The starting design is an antibody Fv modelled against a DUF2470 domain-containing protein from Prochlorococcus. All structures and changes in binding described here come from computation, not experiment.

Target sequence: MNNDHKDTLKSFASFYGDLSNPINVKMISITPKLMKLEVDGENLDIYFDHTLIDSKDAHKTLVDMANSLSSSN

Starting design: VH: EVQLQQSGPDLVKPGASVKISCKTSGYTSNYGAMHWVKQSHGKSLEWIGGISFLSGRISYNQKFKDKATMTVDKSSSTGYMELRSLTSEDSAVYYCTRPPQRMTPPNIAAYWGQGTLVTVSS VL: DIQMTQTTSSLSASLGDRVTITCSASQGIDNELNWYQQKPDGTVKLLIYYASNLQSGVPSRFSGSGSGTDYSLTISNLEPEDIATYYCQQSYTDLWTFGGGTKLEIK

Predicted starting complex, target first:
Amino acid sequence: MNNDHKDTLKSFASFYGDLSNPINVKMISITPKLMKLEVDGENLDIYFDHTLIDSKDAHKTLVDMANSLSSSN
Amino acid sequence: EVQLQQSGPDLVKPGASVKISCKTSGYTSNYGAMHWVKQSHGKSLEWIGGISFLSGRISYNQKFKDKATMTVDKSSSTGYMELRSLTSEDSAVYYCTRPPQRMTPPNIAAYWGQGTLVTVSS
Amino acid sequence: DIQMTQTTSSLSASLGDRVTITCSASQGIDNELNWYQQKPDGTVKLLIYYASNLQSGVPSRFSGSGSGTDYSLTISNLEPEDIATYYCQQSYTDLWTFGGGTKLEIK
């Protein structure tokens, strides 16, 4: 997740965290309600639009969130 | 400024269907859900269901699963709810609501439409 | 389903009073409790989210408190525009439920 999706995590931090230039972004954890990121040494919570039911739902939700940031999806 | 503008009011006959629209303006992303709430005259607010603009995922209150159908049009930021097989018990005000724009807690009805009065005449 | 109970359906108070409206859940909801105001014309707005957070643009005379199953909304220094019905709602599950409402009247 952290190594393979670094650009996606930056986009999440930028859009959802309202951060102008996130440099170092890691995923710390995922719960059924939110994902917790570390952005340049500070915590950022990003809530899902529903309660996740399993790992497949988590993966699909993250993909959908990434696609919603793209106007050419 | 986020605004939710609903269609209506609607006067309809028993057995017919009605489709209520809720257009969002001032919302800057495809993320989030739209929820629908019923209020019969003099009664409490009752959740009908929600639909994600993100995925199209739908959750219904079991009471309404055979009565209401929700859809969204991402390109126009508009949600729809169709009520079918109308009876006098469906006469109510129907509200649409949406969460905050950012990925703050999503189960907050931060923005409300003006309500749509549906009257089912006998 | 999580049942939300507002045992007081109607409440009368005088201008300037402090008013407390209560709401209880049939199980713990981890502070995921929201308060709404419905004016007589049908207009609905969010007052308090997640038990105690004041929504932007809402007067500071409104406050929320509680935890677990028991929550309350307090209006200090009651004003004429506070004539409304107040609803609690849990968002702990994706299946929202509302309290029965408390109608506030100024005597």

Numbering runs sequentially along each chain. In CDR-H1, heavy Ser29 lies against target Phe15, while heavy Tyr31 meets target Tyr16 and Met65 and hydrogen-bonds to the backbone of Tyr47 and Asp49. In CDR-H2, heavy Ser52 hydrogen-bonds to target Asp49, heavy Leu54 rests on target Asp64 and Met65, and heavy Arg57 on target His50.

In CDR-H3, heavy Arg102 pairs with target Asp18, and heavy Pro105 and Pro106 cover the strand residue Tyr47 of the target. Light Glu32 and Tyr92 engage target Lys33, and light Asp94 hydrogen-bonds to target Thr51.

Problem: How does the heavy P106V swap in CDR-H3 compare with the starting design?

Solution: It scores about the same, so the start remains the running best. Proline touches target Tyr47, Phe48 and Asp49, while valine keeps only Tyr47. Heavy Arg102 also loses a hydrogen bond to the target Phe15 backbone. A compact nonpolar group against Tyr47 may be enough here.

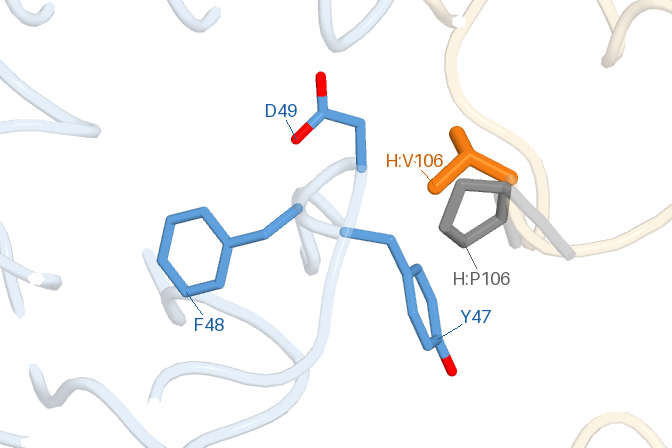
Heavy P106V beside target Tyr47, Phe48 and Asp49, with the old side chain gray, the new one orange and the target blue. These views use one predicted model apiece and draw its polar contacts as dashes; a bond that most other predictions lack is treated as absent in the text.

Problem: What happens with heavy L54K and S55D in CDR-H2, plus heavy P106L?

Solution: Predicted affinity decreases, and the mutant is dropped. Heavy Leu54 and Pro106 originally supply nonpolar packing, and heavy Ser55 grazes target Lys60 and Asp64. The mutant cannot be placed reliably, so its contacts are unknown and no single swap can be blamed.

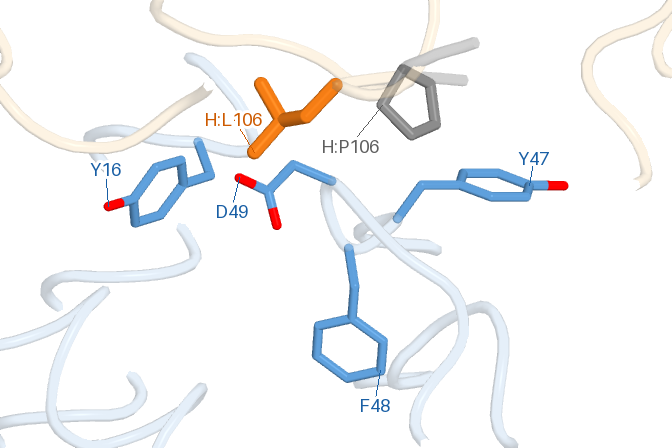
Heavy P106L with target Tyr16, Tyr47, Phe48 and Asp49.

Problem: What does heavy S29W do in CDR-H1?

Solution: This mutant scores above the start and becomes the running best. Both residues lie against Phe15 on a target helix, but tryptophan offers a broad aromatic face, which plausibly covers that ring better. Elsewhere, light Asp94 gains packing with target Thr51, and heavy Tyr31 loses touch with target Met65.

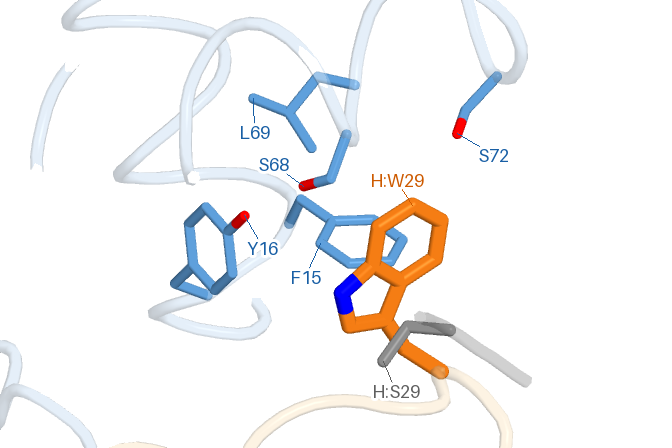
Heavy S29W with target Phe15, Tyr16, Ser68, Leu69 and Ser72.

Problem: How do heavy G32N, heavy P105N and light D94K fare together?

Solution: They score far below the running best and are discarded. Beforehand, heavy Gly32 skims target Asp49, heavy Pro105 rests on target Tyr47, and light Asp94 meets target His50 and hydrogen-bonds to Thr51. No dependable pose emerges afterward. Crowding at heavy 32 or charge reversal at light 94 could contribute, but neither is isolated.

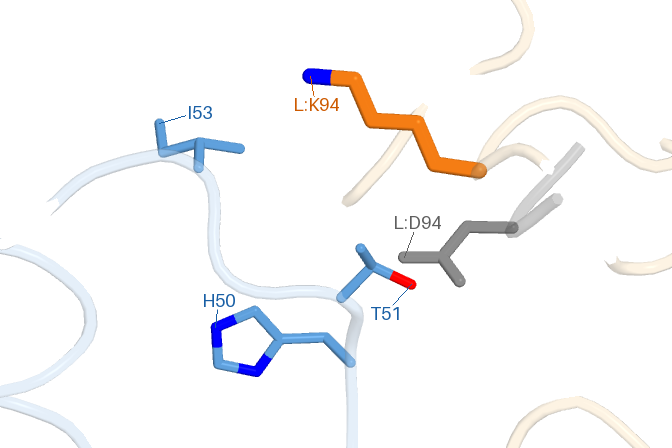
Light D94K with target His50, Thr51 and Ile53.

Problem: What follows from adding a methyl group through heavy S52T?

Solution: Predicted affinity holds level, and serine stays. Its hydrogen bond to target Asp49 gives way to simple packing by threonine. Heavy Arg57 gains a salt bridge to target Asp57, while heavy Arg102 leaves target Tyr16. These changes may offset one another.

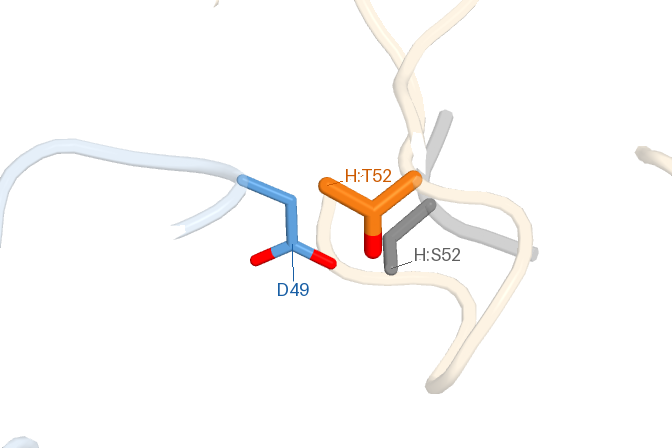
Heavy S52T beside target Asp49.

Problem: What is the effect of combining heavy W29Y, R57S and T104G?

Solution: The mutant scores below the running best and is set aside. Tyrosine still lies against target Phe15, and heavy 104 only brushes target Tyr47 either way. Serine cannot replace heavy Arg57 on target His50, and light Asp94 loses that histidine too. Uncovering His50 is a possible cause, though the swaps cannot be separated.

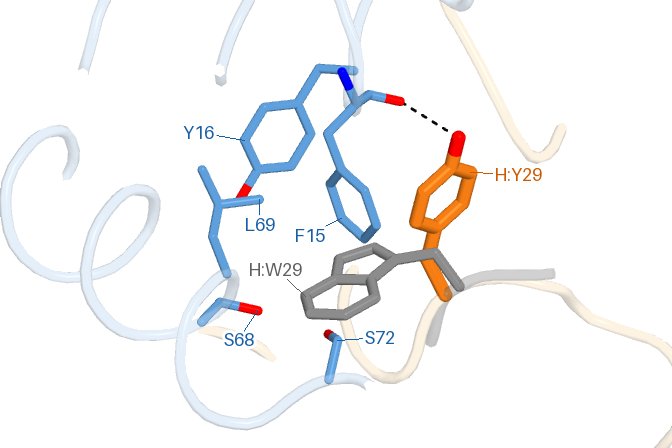
Heavy W29Y with target Phe15, Tyr16, Ser68, Leu69 and Ser72.

Problem: Where does heavy P105K in CDR-H3 leave the design?

Solution: Predicted affinity increases greatly, making this the running best. Lysine hardly reaches target Tyr47, on which proline rested, but the pose shifts. Heavy Met103 leaves target Gly17 and Leu44, settles on Tyr16 and forms a backbone-to-backbone hydrogen bond with Tyr47. Heavy Leu54 also reaches target Tyr16 as heavy Arg102 leaves it. Removing proline's rigid ring may let the loop fit along the target strand.

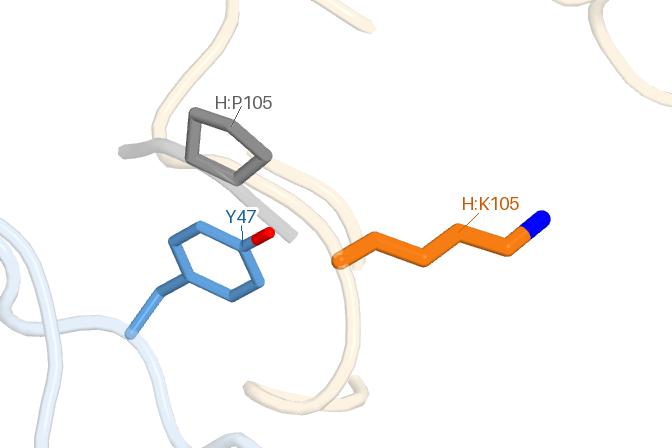
Heavy P105K near target Tyr47, with the old binder laid onto the new pose.

Problem: How does the design respond to heavy G32Q, M103F and K105Y?

Solution: It scores far below the running best, which is retained. Glutamine, like glycine, only skims target Asp49. Phenylalanine keeps methionine's backbone bond and spreads further over the target, adding packing with Tyr47, Asp49 and Met65, while tyrosine rests on Tyr47. However, heavy Leu54, Ser55 and Thr104 lose target Tyr16, Asp64 and Gly17, respectively. The combined bulk may displace useful neighbours.

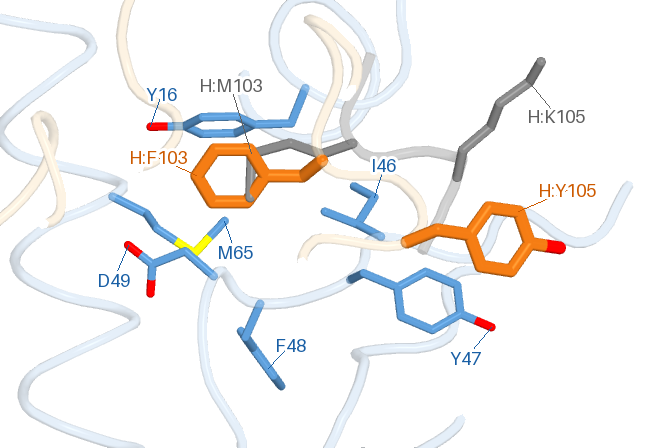
Heavy M103F and K105Y with target Tyr16, Ile46, Tyr47, Phe48, Asp49 and Met65.

Problem: What happens when heavy K105G removes the side chain altogether?

Solution: Predicted affinity is essentially unchanged, and lysine stays. Neither residue does more than graze target Tyr47. Heavy Leu54 picks up target Ser68, and heavy Arg102 regains target Phe15 and Tyr16. Since glycine serves as well, the earlier gain probably comes from losing proline rather than adding charge.

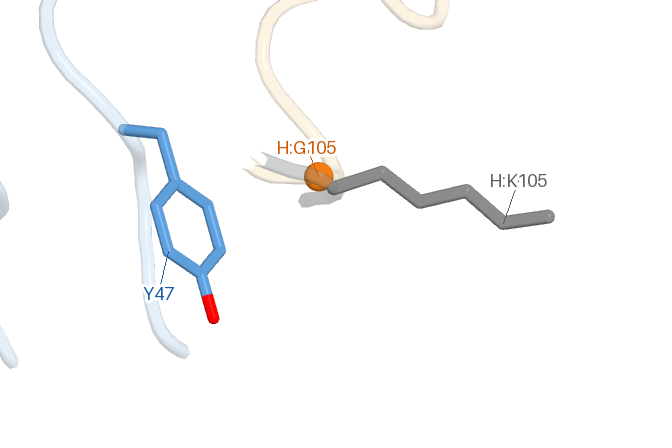
Heavy K105G near target Tyr47.

Problem: How does heavy S55R fare in CDR-H2?

Solution: It scores below the running best, so serine remains. Serine sits against target Asp64, whereas arginine stretches to target His50, Lys60 and Thr61 and forms a salt bridge with Asp57. Meanwhile heavy Leu54 loses target Tyr16, and heavy Arg102 loses packing with target Asp18. The new ion pair apparently does not repay the disturbed fit.

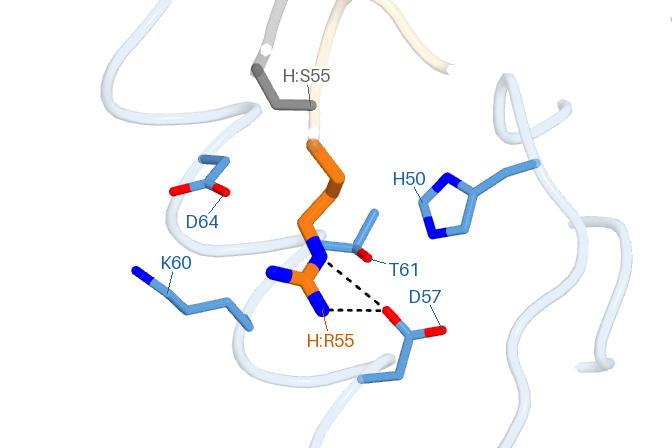
Heavy S55R with target His50, Asp57, Lys60, Thr61 and Asp64.

Problem: What comes of heavy W29Y and R102E together with light T93A in CDR-L3?

Solution: Predicted affinity increases, and all these swaps enter the running best. The contacts do not readily explain why. Heavy 29 loses steady contact with target Phe15, heavy 102 gives up its salt bridge to target Asp18, and light Asp94 loses its bonds to target Thr51. In return, light Ala93 just reaches target Lys33 and Thr51, light Glu32 adds packing with Lys33, and heavy Arg57 pairs with target Asp57. No swap can take sole credit.

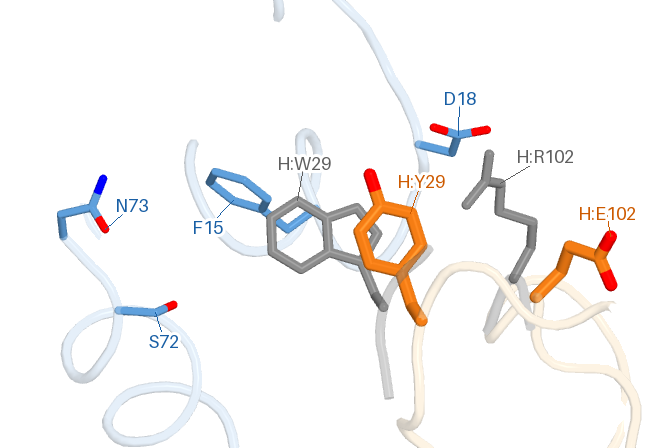
Heavy R102E and W29Y with target Phe15, Asp18, Ser72 and Asn73.

Problem: What does heavy P106S do to predicted affinity?

Solution: It decreases sharply, and proline is kept. Both residues lie against target Tyr47, so contacts alone do not account for the drop. Valine's tolerance in the starting design suggests that this position prefers a compact nonpolar group, or a more constrained backbone, to a small polar residue.

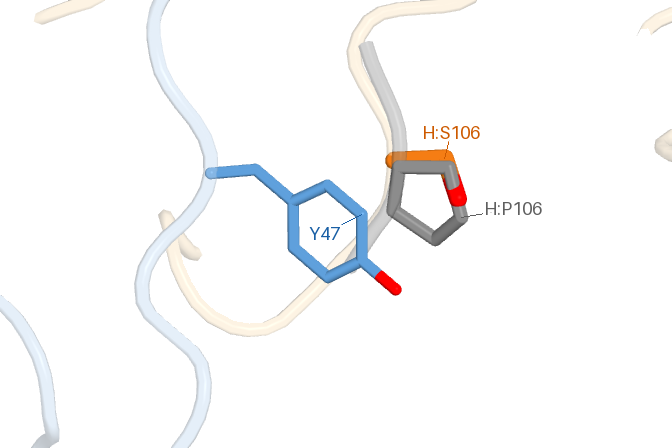
Heavy P106S beside target Tyr47.

Problem: How does removing a methyl group through heavy T104S affect the design?

Solution: The mutant scores below the running best and is not kept. Threonine fits against Gly17 on the target helix, while serine only brushes target Tyr16, Leu44, Asp45 and Tyr47. The branched side chain probably fills the space that glycine leaves open.

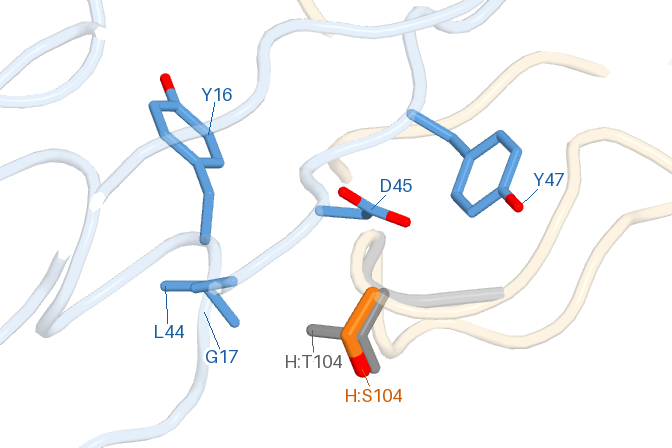
Heavy T104S with target Tyr16, Gly17, Leu44, Asp45 and Tyr47.

Problem: What results from heavy R57G, K105E and N107S?

Solution: Predicted affinity decreases steeply, leaving the running best in place. Glycine forfeits arginine's contact with target His50 and its salt bridge to Asp57. Serine still touches target Asp49 but lacks asparagine's hydrogen bond to that backbone. Glutamate remains marginal to target Tyr47, though it adds negative charge near an acidic target. Any of these could matter, and a new contact between heavy Tyr31 and target Phe15 does not compensate.

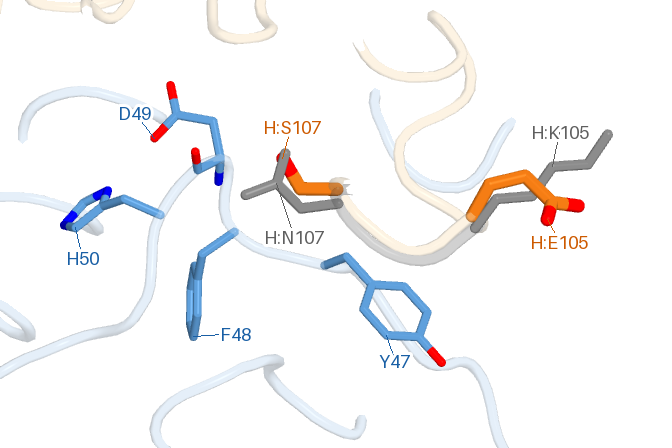
Heavy N107S and K105E with target Tyr47, Phe48, Asp49 and His50.

Problem: How does heavy S52Y compare with the running best?

Solution: It scores far below and is discarded. Tyrosine presses against target Asp49 without serine's hydrogen bond, and the pose moves. Heavy Tyr29 and Tyr31 gain target Phe15, but heavy Ser55, Arg57 and Thr104 lose their links to target Asp64, Asp57 and Gly17. Threonine also lacks the bond yet is tolerated, so size is the likelier difficulty.

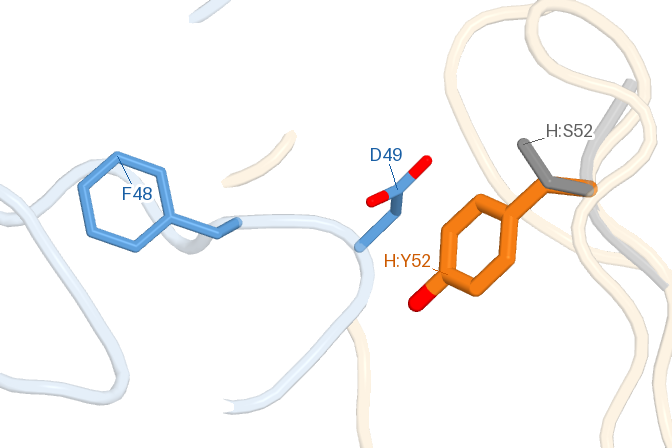
Heavy S52Y with target Phe48 and Asp49, the old binder laid onto the new pose.

Problem: What happens when light E32Q neutralizes a charge in CDR-L1?

Solution: The mutant scores level with the running best, and glutamate stays. The salt bridge to target Lys33 becomes a hydrogen bond, with packing preserved. A polar partner of this length seems sufficient for that loop lysine.

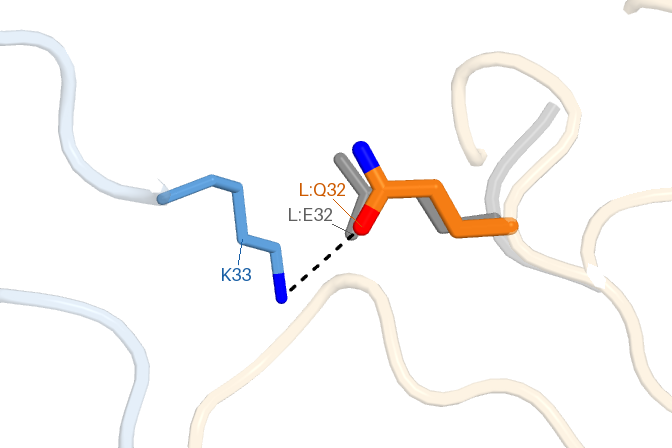
Light E32Q beside target Lys33.

Problem: What is the effect of heavy Y31G in CDR-H1?

Solution: Predicted affinity stays about the same, and tyrosine is retained. Glycine loses the contact with target Tyr16, but heavy Tyr29 now lies against both target Phe15 and Tyr16. One aromatic residue appears to stand in for its neighbour.

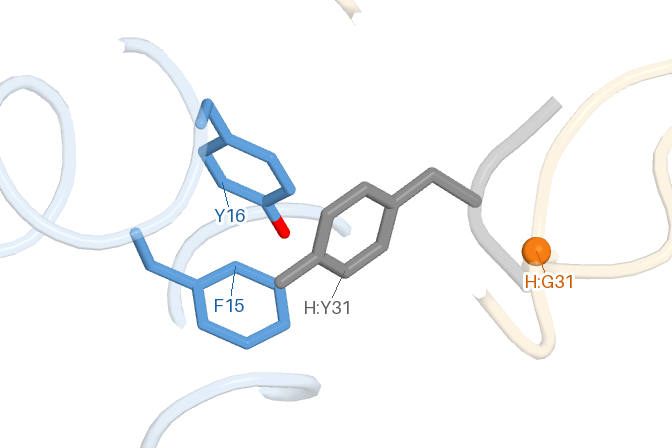
Heavy Y31G with target Phe15 and Tyr16.

Problem: How does the longer acid of light D94E fare in CDR-L3?

Solution: It scores much the same, so the swap is not adopted. Aspartate by now only skirts target Thr51 and Ile53, and glutamate reaches far enough to rest on Ile53. This extra contact seems to add little.

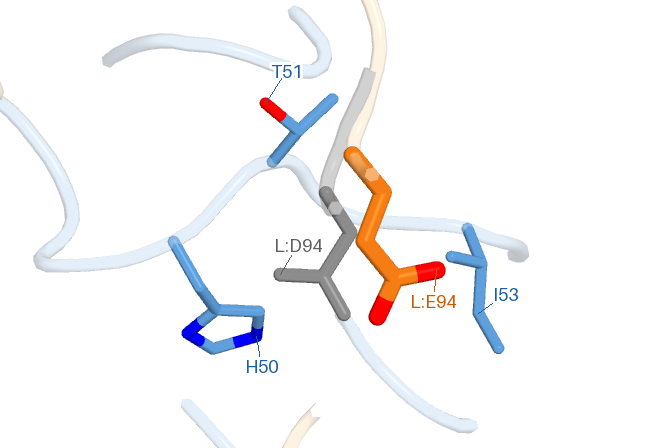
Light D94E with target His50, Thr51 and Ile53.

The best design overall carries heavy S29Y (by way of tryptophan), R102E and P105K, plus light T93A. It scores far above the start, and its predicted interface is moderately confident.

Final design: VH: EVQLQQSGPDLVKPGASVKISCKTSGYTYNYGAMHWVKQSHGKSLEWIGGISFLSGRISYNQKFKDKATMTVDKSSSTGYMELRSLTSEDSAVYYCTRPPQEMTKPNIAAYWGQGTLVTVSS VL: DIQMTQTTSSLSASLGDRVTITCSASQGIDNELNWYQQKPDGTVKLLIYYASNLQSGVPSRFSGSGSGTDYSLTISNLEPEDIATYYCQQSYADLWTFGGGTKLEIK

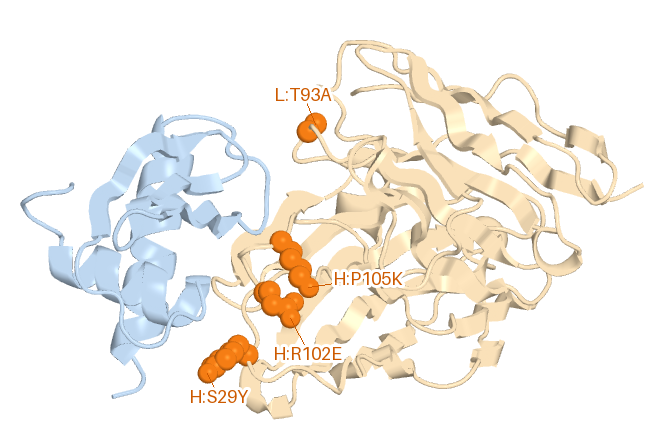
The whole final complex, with the target pale blue, the binder pale orange and side chains that differ from the start as orange spheres.

The predictions favor a CDR-H3 fitted along target Tyr47 to Asp49. Heavy Met103 bonds backbone to backbone with target Tyr47 and, with heavy Leu54, supplies nonpolar cover for target Tyr16. Heavy 104 does better as threonine against target Gly17, heavy 105 accepts lysine or glycine, and heavy 106 suits a compact nonpolar residue on target Tyr47.

Around this core, the models favor small residues at heavy 52 and 55, an aromatic in CDR-H1 near target Phe15 and Tyr16, and glutamate or glutamine at light 32 facing target Lys33. Heavy Arg57 on target His50 and Asp57, and heavy Asn107 on the target Asp49 backbone, look worth keeping, although they are changed only in combinations. The predictions argue against proline at heavy 105, serine at heavy 104 or 106, and bulky residues at heavy 52 or 55, even when they bring new contacts.